The target is a DUF2188 domain-containing protein from Caulobacter: MRNVFVVSPFDGGWCVKVASTGEVLFFDTGGQAERRARALASEARATFGEAEVWIHDAAGRLVGRWVDDRYEIVADPGEAVAA

The starting antibody Fv, numbered sequentially along each chain, is: VH: EVQLVESGGGLVQPGGSLRLSCAASGFTFSLGASNWVRQAPGKGLEWVGEIKDLSPIITTHYAESVKGRFTISRDDSKNSLYLQMNSLKTEDTAVYYCARNIEILDSSGRPLERFYPWGQGTTVTVSS VL: DIVMTQTPLSLSVTPGQPASISCKSSQDIPNLPGLGIFNWVLQKPGQSPQRLIYEASNRDSGVPDRFSGSGSGTDFTLKISRVEAEDVGVYYCMQRYYGLTFGQGTKLEIK

Folding the sequences together gives this model.
């Protein structure tokens, strides 16, 4: 899938990684990053019919995905201990 | 200042192998995509392959003309990108560029840092 | 794989005259605001390629305003309003969405 936008912490802030282009967008907060990623995904979905947003927590672990407008929780054995 | 330096090129016979290296300096950022691009003598630019770091997933993709023969890898401790080329053919003769076609953008999409991720290139000649 | 087709493949232009280069893609290239998906790149003689236009129409820093880009979807155009000697080189369109892909290049020469 080309329309993946990855939200994760980076160097004191947050970023959106664009899987198709390899570009990186920087933000002060995870909420800002997630909102931008969802906006990009919405635009990509309108044009190409599919897009996902992958959400990482502050520890850098994948915790969920937006698939079309539904949020899916991704279970990770280590994340319950870190959270 | 960002610099990319390719090395490891040379003369090799068809069927041979060669390992290209790309050393990066001036940045400590390992996110996004890094690419190998080549240019045969008198010809245009041709993408060879990429490595993408989408934490936690790292993927590689290759042009059909090199798939199965070339392998891209990365050594983060040396901040280096590699291209292992096996079963070389005369049509693989080219200048090979390491290209980190990634810009670090601010939240509005403007470049925060400008990277011109093209090195000077390293020449591979595949000839009897 | 996506194919990027440039026309013409070669231009010979009298200084001061305009030039126009077309790039057509075999697939729609998305316009995702703020992302540099479609670009124009110039390779001057003896140099590595350098970005000229990003996001189809935005000039990179230091690029003269005689260069302009336009287009969307499958059709993109680079125009030079008045060609100068320093504009000599090979112009490539490129896209990043489907994996990095270049057009064949358009060689610009001074007549």

All structures and effects on binding here are a prediction model's estimates, not measurements.

## Candidate 1

Three changes are made to the binder: VH S55G, VH L105F and VL Y98N. The predicted outcome for binding is a decline. In the parent (the best design so far), VH S55 hydrogen-bonds to target K17, VH L105 rests against target L25, and VL Y98 against target R2. The candidate cannot be placed reliably, so no single change can be blamed.

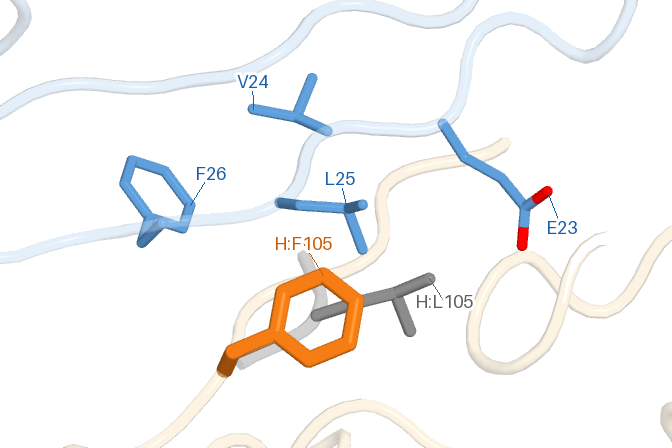
VH L105F overlaid on the parent's pose, with the old side chain gray, the new one orange, and target E23, V24, L25 and F26 blue. The close-ups each come from a single predicted structure, whose polar contacts are dashed; only those that persist from model to model count as bonds in the text.

## Candidate 2

Grafting only VH S55G and VH L105F onto the parent leaves its predicted grip about the same. Glycine gives up the hydrogen bond to target K17, while phenylalanine takes over the hydrophobic contact with target L25. This implicates VL Y98N in the previous decline, at least in that combination. The parent stays.

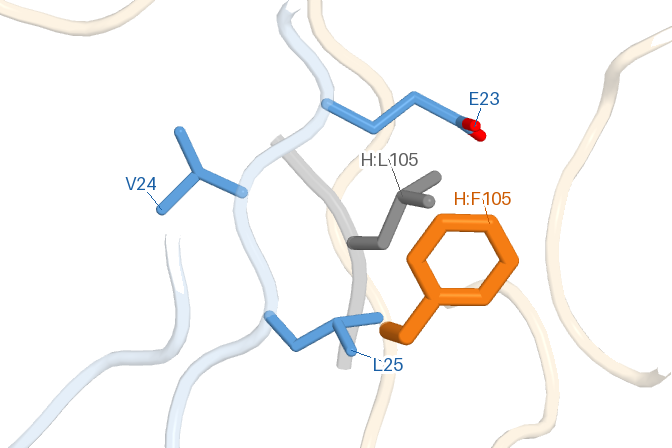
VH L105F with target E23, V24 and L25.

## Candidate 3

For VL P30S with VL L35N, the predicted effect on binding is unfavorable. In the parent's CDR-L1, P30 lies against target F48, and L35 sits among target V18, E23, L25 and L40. No dependable pose emerges, but small polar side chains plausibly suit this largely hydrophobic surface poorly.

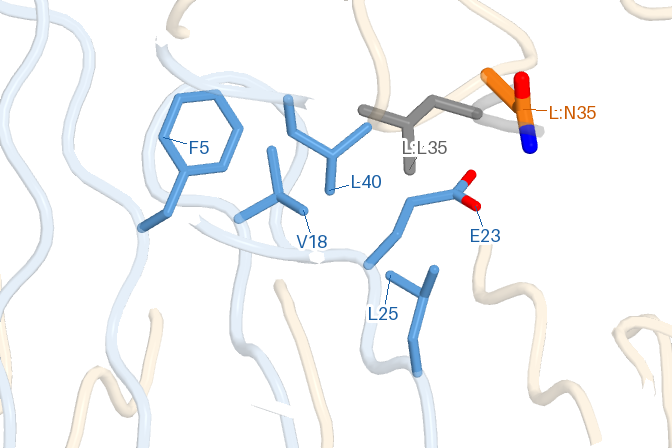
VL L35N with target F5, V18, E23, L25 and L40.

## Candidate 4

One change is made in CDR-L3: VL Y98W. Predicted binding is essentially unchanged. The larger ring keeps the contact with target R2 and reaches F48, but VL G36 loses its backbone hydrogen bond to target E23, and VL I37 leaves target T21. Gains and losses may cancel, and the change is not kept.

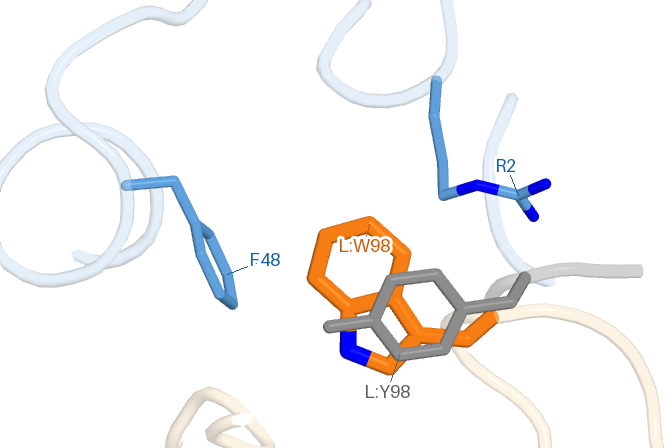
VL Y98W with target R2 and F48.

## Candidate 5

Grafting VL L32A onto the parent loosens its predicted grip. This CDR-L1 leucine leans on the target helix at E43 and A44. Alanine is probably too short to cover that surface, though the candidate's placement is too uncertain to confirm it.

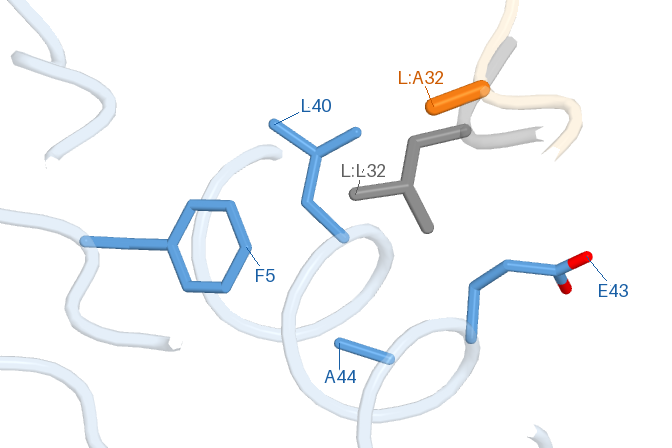
VL L32A with target F5, L40, E43 and A44.

## Candidate 6

For VH S55G, VH L112K and VL Y98N together, the predicted effect is neutral. VH G55 only grazes target K17 and the C-terminus, and VH K112 brushes target F26, where leucine had no stable contact. VL N98 and Y97 lose their hold on target R2, as does VL R96 on target T21. VL Y98N is therefore tolerable in some combinations, though the contacts don't explain why. Nothing is carried forward.

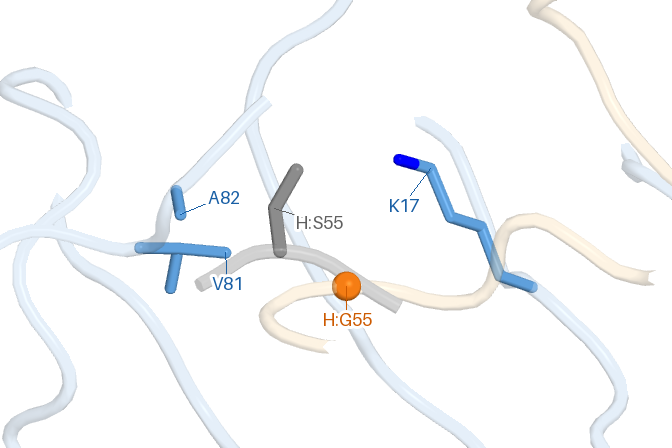
VH S55G with target K17, V81 and A82.

## Candidate 7

A single change is made: VL Y98K. The expected outcome for binding is a decline, and no trustworthy pose results. Tyrosine lay against target R2, so lysine may bring two positive charges together. That would fit the tolerance of uncharged tryptophan and, in one setting, asparagine.

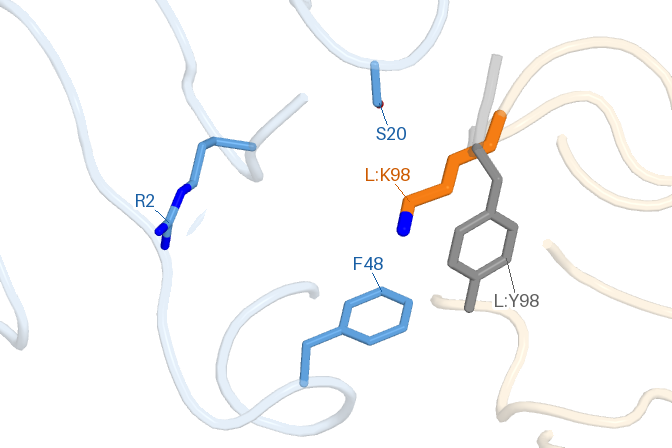
VL Y98K with target R2, S20 and F48.

## Candidate 8

Grafting VH S55G and VL Y97W onto the parent improves its predicted grip. VL Y97 touched target R2, N3, S20 and F48 and hydrogen-bonded to N3. Tryptophan trades N3 for T21, and its backbone hydrogen-bonds to R2 and S20. VH G55 has no lasting contact, and VL I37 leaves target T21.

Since earlier candidates with S55G showed no gain, the broader indole is the likelier cause, perhaps by seating CDR-L3 better. Both changes enter the parent.

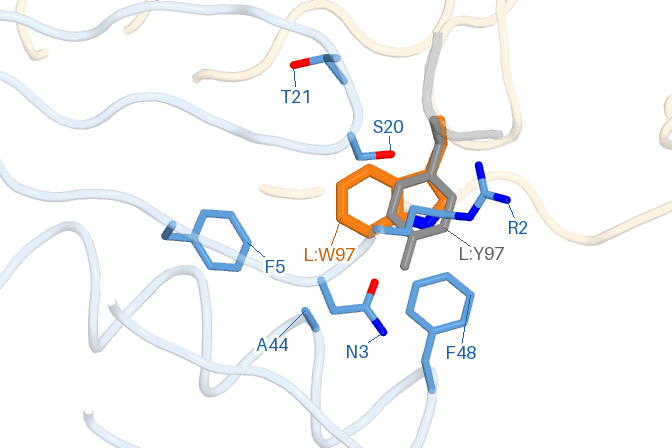
VL Y97W with target R2, N3, F5, S20, T21, A44 and F48.

## Candidate 9

For VH L31V in CDR-H1, the predicted effect is neutral. Leucine contacts target F10, whereas the shorter valine only skims target K17. That F10 contact seems dispensable here, and the parent keeps its leucine.

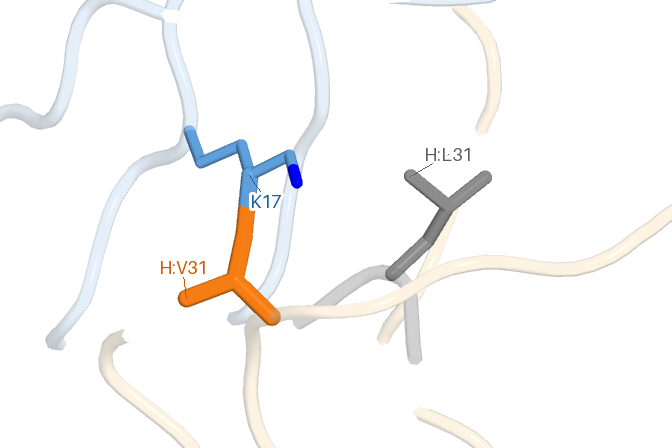
VH L31V with target K17, the parent overlaid on the new pose.

## Candidate 10

Two changes are made: VH I57M and the reversion VL W97Y. The predicted outcome is weaker binding. Neither side chain at VH 57 engages the target steadily. Tyrosine recovers target N3 but loses the T21 contact and the backbone hydrogen bond to S20, while VL I37 returns to T21. This supports tryptophan at VL 97, although I57M could contribute.

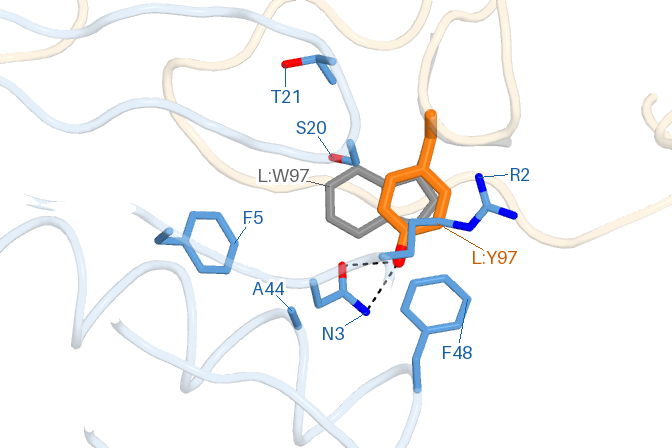
VL W97Y with target R2, N3, F5, S20, T21, A44 and F48.

## Candidate 11

Grafting VL G36D onto the parent tightens its predicted grip. This CDR-L1 position makes the same backbone hydrogen bond to target E23 before and after. The new contact is elsewhere, a salt bridge from VH R110 to target D28. Aspartate may restrain the loop more than glycine does, but the local contacts don't explain the gain. This becomes the parent.

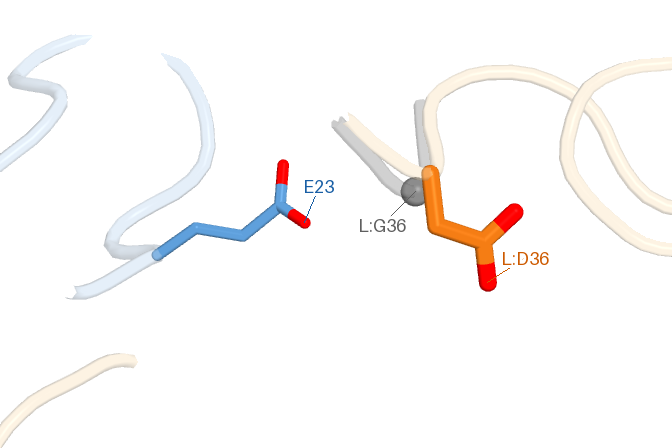
VL G36D with target E23.

## Candidate 12

For VH R114F with VL G34D, the predicted effect is unfavorable. VL D34 forms a salt bridge with target R36, which glycine only grazed, but VH F114 gives up the one with target E23. VH E103 now sits near that acidic residue, VH R110 loses target D28, and VH E103 and P111 leave target F26.

Removing the arginine plausibly unsettles CDR-H3, outweighing new contacts from VH L105 to target L25 and VL P33 to target E43.

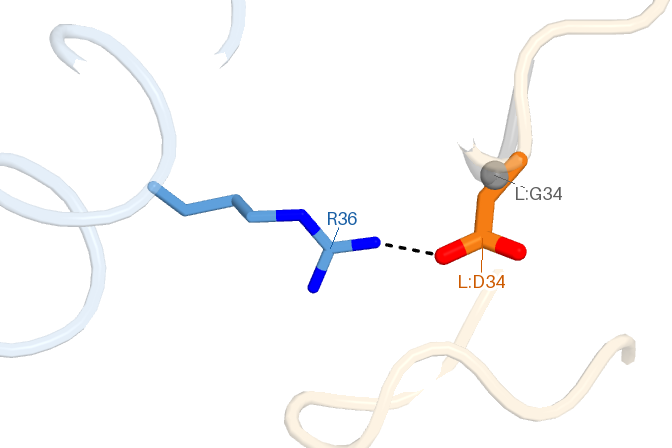
VL G34D with target R36.

## Candidate 13

Three changes are made: VH N101D, VH E103Y and VL D28A. The predicted outcome for binding is an improvement. VH E103 lay against target F26; tyrosine keeps that contact, adds V24 and hydrogen-bonds to the V24 backbone. The other two positions touch the target only lightly, before and after.

Elsewhere, VH L105 gains target F10, and VL R96 gains target E23 and a hydrogen bond to the T21 backbone. VH Y116 loses its hydrogen bond to target E23, VL L32 leaves A44, and VL W97 leaves T21. An aromatic ring probably suits this hydrophobic strand better than a carboxylate, but no change is tested alone. All three enter the parent.

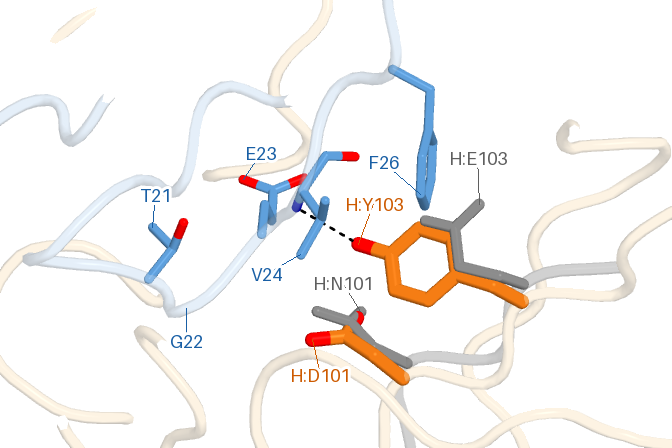
VH E103Y and N101D with target T21, G22, E23, V24 and F26.

## Candidate 14

Grafting VH L105F onto this parent leaves its predicted grip much as it was. Both side chains lie against target F10 and F26, so leucine apparently supplies enough hydrophobic surface, and it stays.

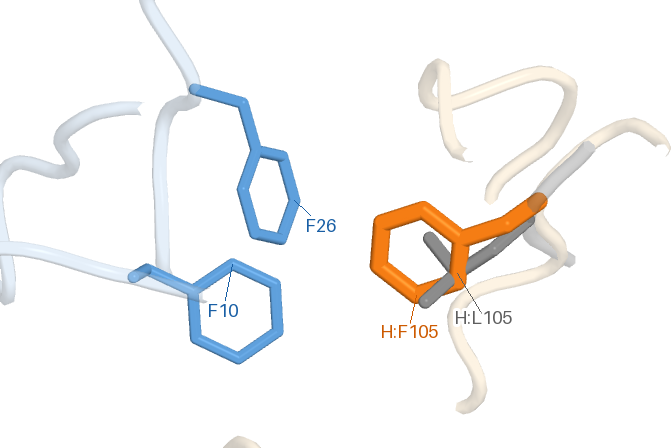
VH L105F with target F10 and F26.

## Candidate 15

For VL R96Y with VL G99S, the predicted effect is strongly unfavorable. Tyrosine still touches target T21 but lacks arginine's hydrogen bond to that backbone and its contact with target E23. VL 99 only brushes target R2 either way, and VL L32 regains target A44. Losing a flexible, positive hydrogen-bond donor beside E23 is the likelier cause, though replacing glycine could also strain CDR-L3.

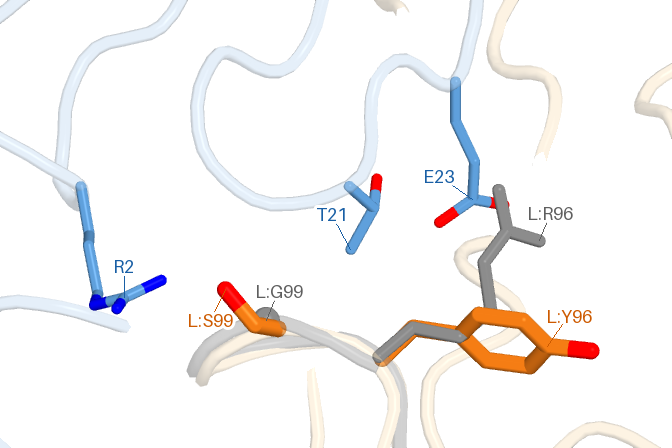
VL R96Y and G99S with target R2, T21 and E23.

## Candidate 16

Three changes are made: VH R110Y, VL L32V and VL Y98A. The predicted outcome is a large decline in binding. VH Y110 loses arginine's salt bridge to target D28 and hydrogen bond to the G12 backbone. VL V32 keeps target E43 but swaps F5 for L40, and VL A98 keeps target R2 but loses F48.

VL L35 also leaves target E23, VL R96 packs less against target T21, and VL W97 loses its hydrogen bond to target S20. The losses span both chains and cannot be assigned to one change.

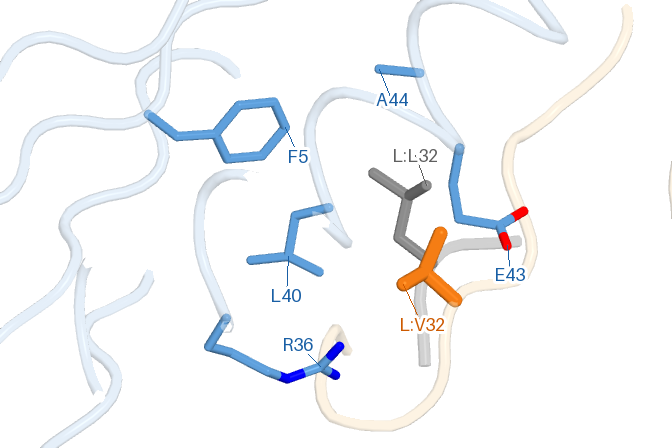
VL L32V with target F5, R36, L40, E43 and A44.

## What the predictions favor

Candidate 13 is the best design, with far better predicted binding than the start. It carries VH S55G, N101D and E103Y, plus VL D28A, G36D and Y97W: VH: EVQLVESGGGLVQPGGSLRLSCAASGFTFSLGASNWVRQAPGKGLEWVGEIKDLGPIITTHYAESVKGRFTISRDDSKNSLYLQMNSLKTEDTAVYYCARDIYILDSSGRPLERFYPWGQGTTVTVSS VL: DIVMTQTPLSLSVTPGQPASISCKSSQAIPNLPGLDIFNWVLQKPGQSPQRLIYEASNRDSGVPDRFSGSGSGTDFTLKISRVEAEDVGVYYCMQRWYGLTFGQGTKLEIK

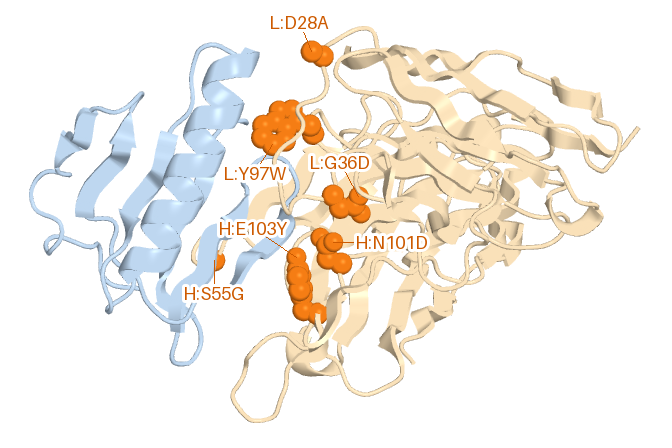
The final complex, with the target pale blue, the binder pale orange and side chains that differ from the start as orange spheres.

The predictions favor hydrophobic coverage of two target patches. VH L31, Y103, L105 and P111 cover target F10, V24 and F26, with valine tolerated at 31 and phenylalanine at 105. VL P30, L32 and L35 cover the target helix from L40 to F48 and the neighboring strands. Beside them, tryptophan appears preferred at VL 97, and an aromatic residue is the safest choice at VL 98, both against target R2 and F48.

The favored polar contacts use arginines near acidic residues: VH R110 at target D28, and VH R114 and VL R96 at target E23. Aspartate is preferred over glycine at VL 36, while the VH S55 hydrogen bond looks optional. The predictions argue against replacing those arginines with aromatics, shortening the CDR-L1 leucines or making them polar, and placing lysine beside target R2.